Substitutions in a nanobody directed at a katanin p80-like protein

A loop glutamate, surrounded in the model by nanobody side chains, is the most distinctive residue of this site on katanin p80 WD40 repeat-containing subunit B1-like, from Eumetazoa. Other acidic residues lie near it, along with a hydrophobic patch formed largely by strands. All structures here are computed, and the effects on binding are estimates that no experiment has tested.

The target sequence, which may be one domain of the protein: MSNPKRSWKLQEFVAHSANVTCLAMGPASGRVMVTGGEDKKVNMWAVGKPNVILSLSGHTSTVECVQFNNSEELVCAGSQSGSLKIWDLEAAKIVRTLTGHKANIKCLDFHPYGEFVASGSLDTTVRLWDVRRKGCIVSYKVN

The starting nanobody, of 113 residues: DVQLQASGGGSVQAGGSLRLSCVASQNILSSFAVGWYRQVPGSQRERVALITRFYTIPAGSVEGRFTISRDNAKNSIYLQMNNLKPEDSAVYYCRAKLSNIYWGQGTQVTVSS

Numbering is sequential along each chain and follows no antibody scheme. Each round makes a substitution in the running best, initially the starting nanobody.

Round 1 tests Ala33Gly in CDR1, where the alanine rests against target Glu90. Predicted affinity falls sharply. No reliable pose emerges, suggesting that the methyl group is needed for packing or that glycine leaves the backbone too flexible.

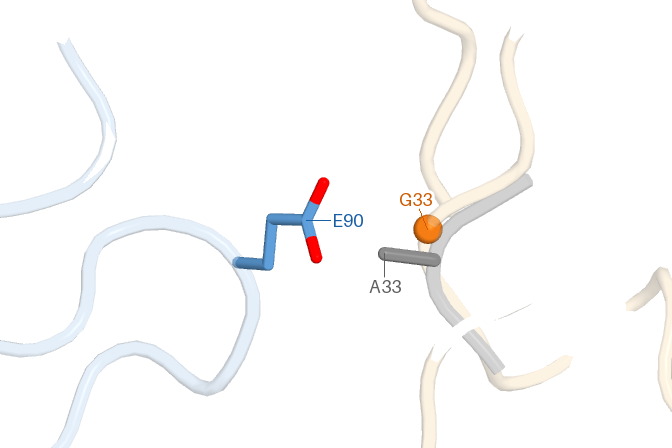
Ala33Gly beside target Glu90, with the old side chain in gray, the new residue in orange and the target in blue. In every panel, a dashed line is a polar contact in that particular model; the discussion ignores those that don't recur across predictions.

Lys97Ala, in round 2, removes a CDR3 lysine that forms salt bridges with target Asp88 and Glu90. The modelled interaction gets much weaker. The binder cannot be placed with confidence, probably because these carboxylates lose a positive partner.

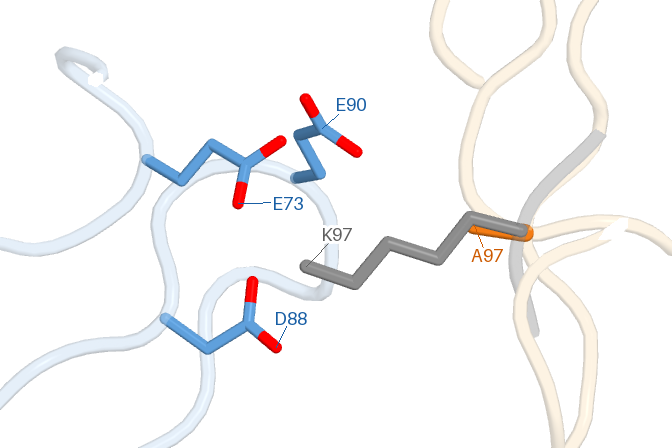
Lys97Ala laid onto the earlier pose, with target Glu73, Asp88 and Glu90.

In round 3, Phe54Arg replaces a CDR2 ring lying against target Leu54, Ala91 and Ala92. Predicted affinity is lower. The pose becomes uncertain, and a charged guanidinium group is plausibly a poor match for these nonpolar neighbours.

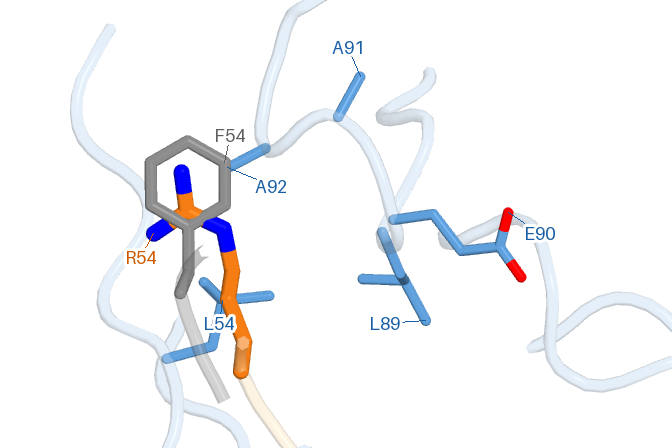
Phe54Arg with target Leu54, Leu89, Glu90, Ala91 and Ala92.

Round 4 makes Ile57Leu in CDR2, where the isoleucine contacts target Val32. Predicted affinity rises substantially, and the variant becomes the running best. Leucine touches the same valine, so the contacts alone do not explain the gain. Moving the branch one carbon away from the backbone may allow a more comfortable fit.

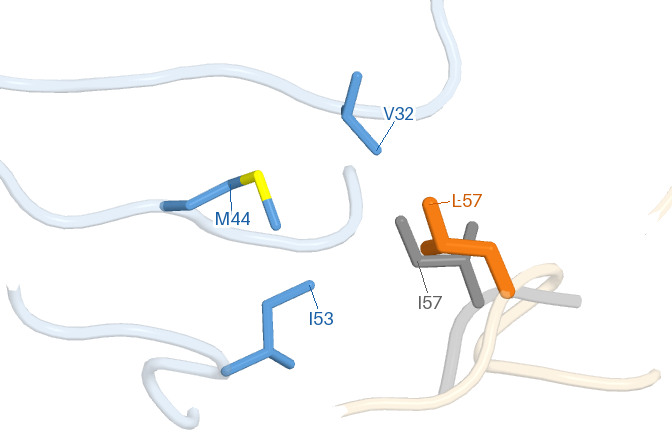
Ile57Leu with target Val32, Met44 and Ile53.

Round 5 introduces Tyr55Val. This CDR2 tyrosine sits against target Met44, Ile53, Leu54 and Leu89 and forms a hydrogen bond to the Leu89 backbone. The modelled interaction gets weaker. The binder adopts a different pose, with the valine against target Ser29 and Val32. Valine cannot supply the side-chain hydrogen bond and is probably too short to span the original patch.

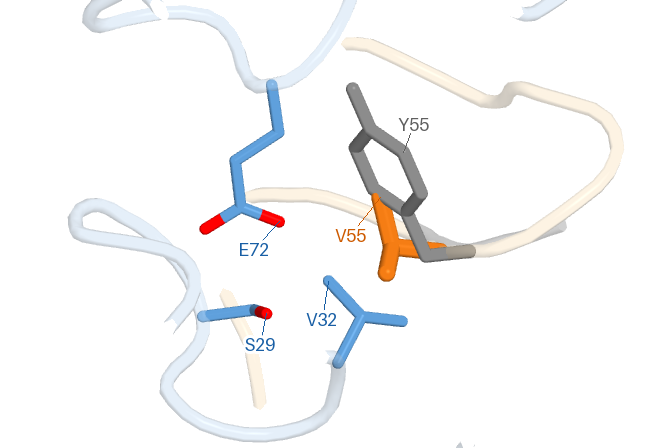
Tyr55Val with target Ser29, Val32 and Glu72, the old binder laid onto the new pose.

Phe54Leu, in round 6, returns to the ring that meets target Leu54, Ala91 and Ala92. Predicted affinity is about the same, and phenylalanine stays. The new leucine keeps only the contact with target Leu54, which suggests that an aromatic ring is dispensable here.

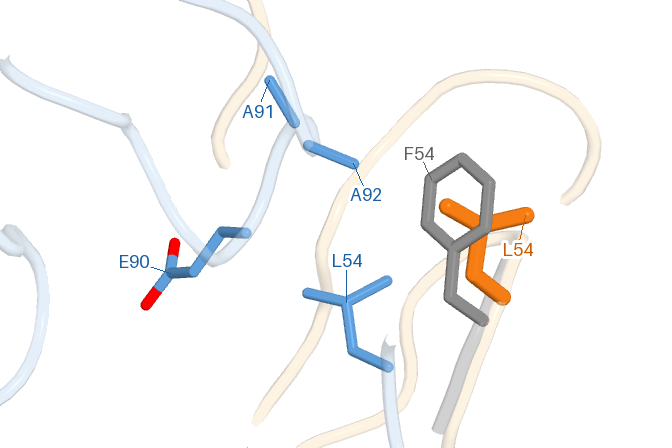
Phe54Leu with target Leu54, Glu90, Ala91 and Ala92.

In round 7, Leu57Pro replaces the leucine lying on target Val32. Predicted affinity is far lower. No dependable pose is found, perhaps because proline both shortens the side chain's reach and constrains the CDR2 backbone.

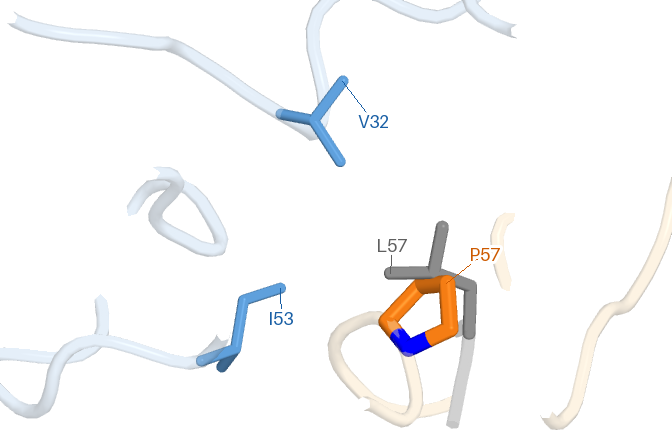
Leu57Pro laid onto the earlier pose, with target Val32 and Ile53.

Round 8 tries Leu57Ser at the same contact with target Val32. The modelled interaction gets far weaker. The binder's placement is again uncertain, and a small polar side chain presumably cannot cover the valine as leucine does.

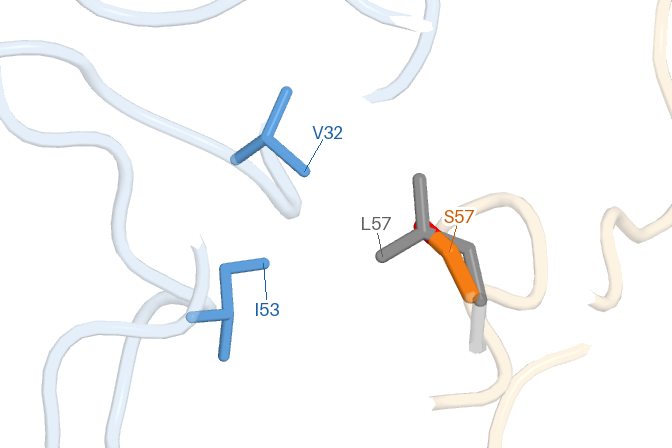
Leu57Ser laid onto the earlier pose, with target Val32 and Ile53.

Round 9 makes Leu50Phe at a CDR2 leucine that presses against target Glu90. Predicted affinity falls steeply. The model settles on no convincing pose, possibly because the rigid ring crowds the space around the glutamate.

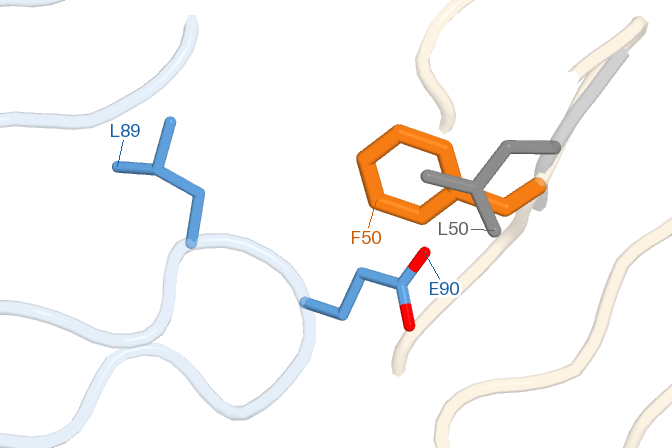
Leu50Phe with target Leu89 and Glu90.

Leu50Gly, in round 10, removes that same side chain from beside target Glu90. Predicted affinity is much lower. The pose is unreliable here too, perhaps through lost packing or a looser backbone. Together with phenylalanine, this points to a position suited to a side chain of about leucine's size.

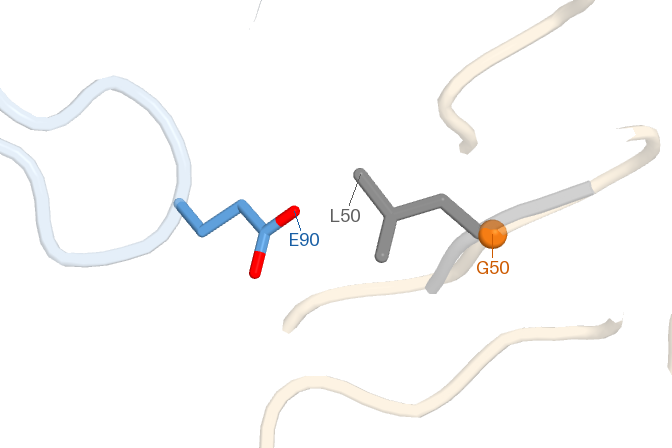
Leu50Gly laid onto the earlier pose, with target Glu90.

Round 11 tests Phe54His at the ring touching target Leu54, Ala91 and Ala92. The modelled interaction is essentially unchanged, and the running best keeps phenylalanine. Histidine contacts target Leu54 and Ala92. Some polarity thus seems acceptable in a compact side chain, whereas the long, charged arginine is less well tolerated.

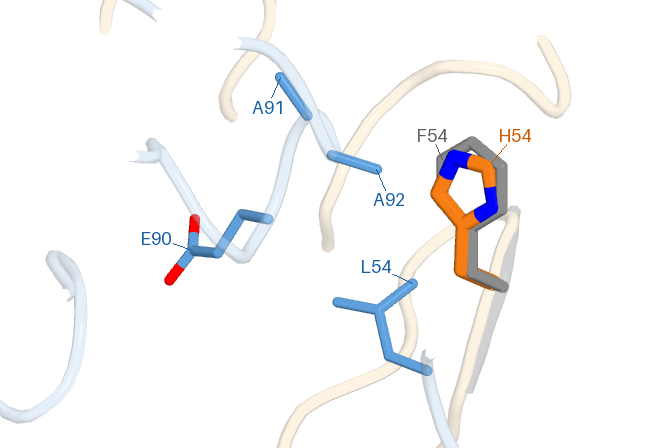
Phe54His with target Leu54, Glu90, Ala91 and Ala92.

In round 12, Thr52Ser takes a methyl group from a CDR2 threonine resting on target Glu90. Predicted affinity falls by a large margin. The serine only grazes the glutamate, and the pose shifts. Binder Arg47 gains a hydrogen bond to the backbone of target Ser71, while binder Lys97 loses its salt bridge to target Glu90. The methyl group may help hold the glutamate in line with the lysine.

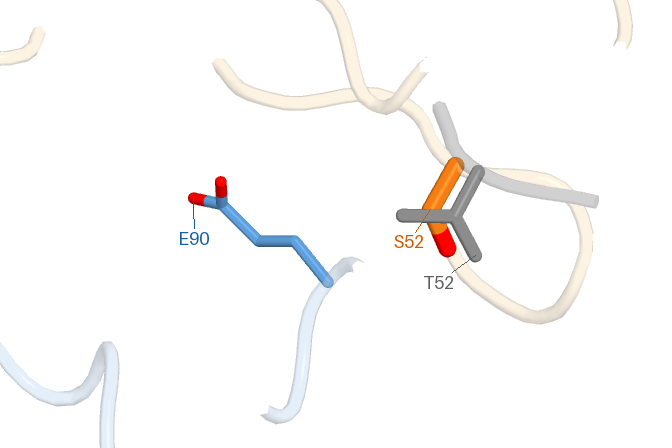
Thr52Ser beside target Glu90.

Round 13 introduces Val34Leu at a CDR1 position with no consistent target contact. Predicted affinity holds about level, and the substitution is not kept. Leucine makes no steady contact either. A salt bridge appears between binder Arg47 and target Glu90, apparently without net benefit.

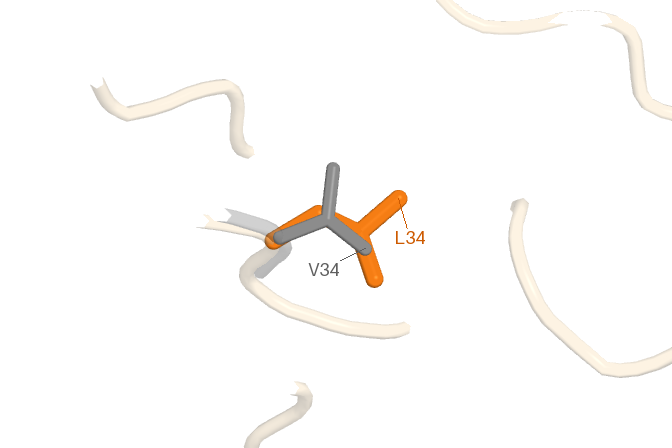
Val34Leu, with no target residue close enough to be drawn.

Phe32Asp, in round 14, changes another CDR1 residue that lacks a consistent target contact. The modelled interaction gets stronger, and the substitution joins Ile57Leu in the running best. The aspartate lies against target Ala91, and binder Lys97 now packs against target Glu90 as well as pairing with its charge. An added acid is not an obvious match for an acidic site, so the benefit may come from local fit or from positioning the lysine.

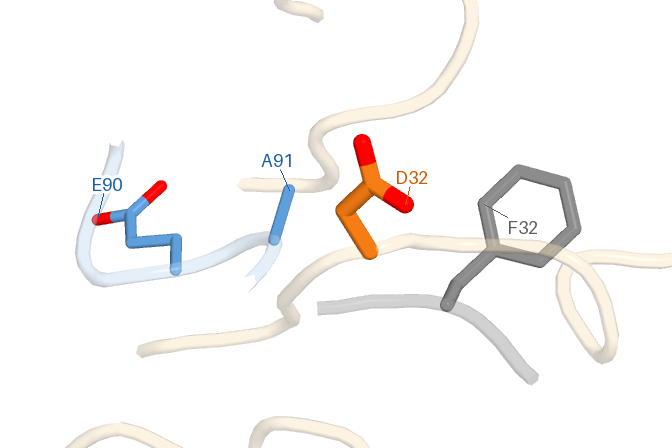
Phe32Asp with target Glu90 and Ala91.

Round 15 makes Lys97Thr, replacing the lysine that forms salt bridges with target Asp88 and Glu90 and rests against the latter. Predicted affinity is far lower. Threonine forms a hydrogen bond to target Glu90, and binder Phe54 picks up contact with target Ala91. Neither appears to compensate for the lost charge and reach, in keeping with the result for alanine.

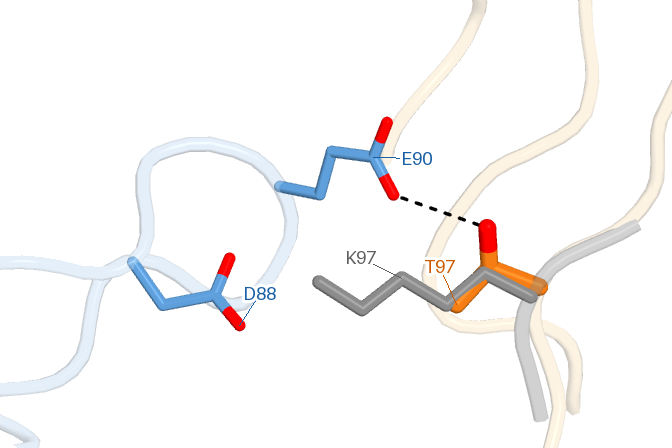
Lys97Thr with target Asp88 and Glu90.

In round 16, Arg53Asn alters a CDR2 arginine that only brushes target Ala91. Predicted affinity shows no clear change, so arginine remains. Asparagine has no persistent target contact, and the position seems to contribute little directly.

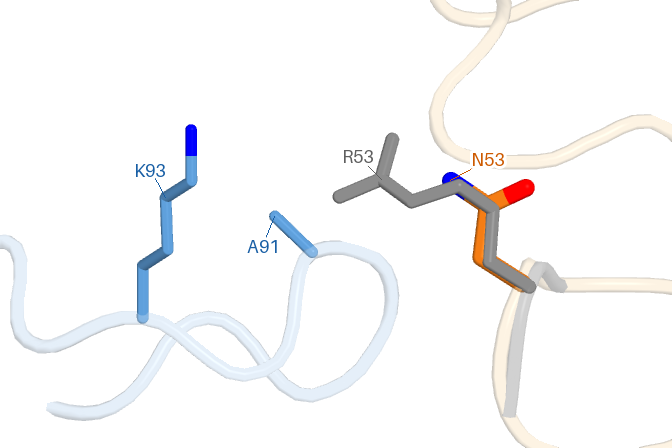
Arg53Asn with target Ala91 and Lys93.

Round 17 tests Leu57Ala at the leucine covering target Val32. The modelled interaction gets much weaker. Alanine makes no steady contact, and the pose shifts. Binder Tyr55 loses its packing against target Leu54 and its hydrogen bond to the target Leu89 backbone. Target Glu73 loses its salt bridge with binder Arg95 and gains a hydrogen bond from binder Tyr37. Leucine's bulk therefore seems to help seat the wider interface.

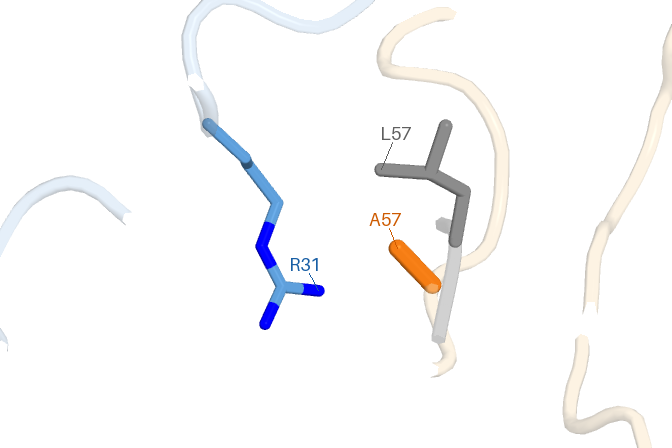
Leu57Ala with target Arg31, the old binder laid onto the new pose.

The best design overall is Phe32Asp + Ile57Leu. Its predicted affinity is much higher than that of the starting nanobody, and its interface is modelled with confidence.

Its sequence: DVQLQASGGGSVQAGGSLRLSCVASQNILSSDAVGWYRQVPGSQRERVALITRFYTLPAGSVEGRFTISRDNAKNSIYLQMNNLKPEDSAVYYCRAKLSNIYWGQGTQVTVSS

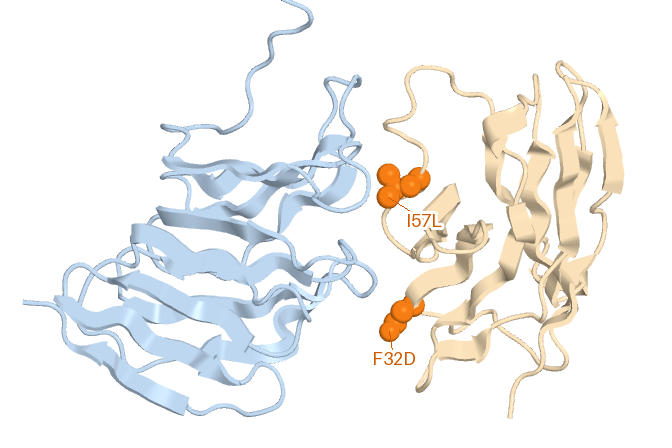
The whole final complex, with the target in pale blue, the binder in pale orange and the side chains of Phe32Asp + Ile57Leu as orange spheres.

The predictions favor a binder that meets the target's acidic residues with long, positive side chains. Binder Lys97 pairs with target Asp88 and Glu90, and neither alanine nor threonine stands in for it. Binder Arg95 pairs with target Glu73 and Glu90, and framework Arg47 with target Glu72, although neither arginine is tested by substitution. Target Glu90 also appears to need a close-fitting surround of binder Ala33, Leu50 and Thr52.

On the hydrophobic patch, the predictions favor tyrosine at binder position 55, for its broad packing and its hydrogen bond to the target backbone, and leucine at 57 against target Val32. Binder position 54 accepts phenylalanine, leucine or histidine, and aspartate is preferred to phenylalanine at 32. Binder positions 34 and 53 tolerate the substitutions tried. By the same estimates, the changes to avoid in the binder are shrinking 33, 50 or 52, placing phenylalanine at 50, arginine at 54 or valine at 55, using proline or a small side chain at 57, and removing the charge at 97.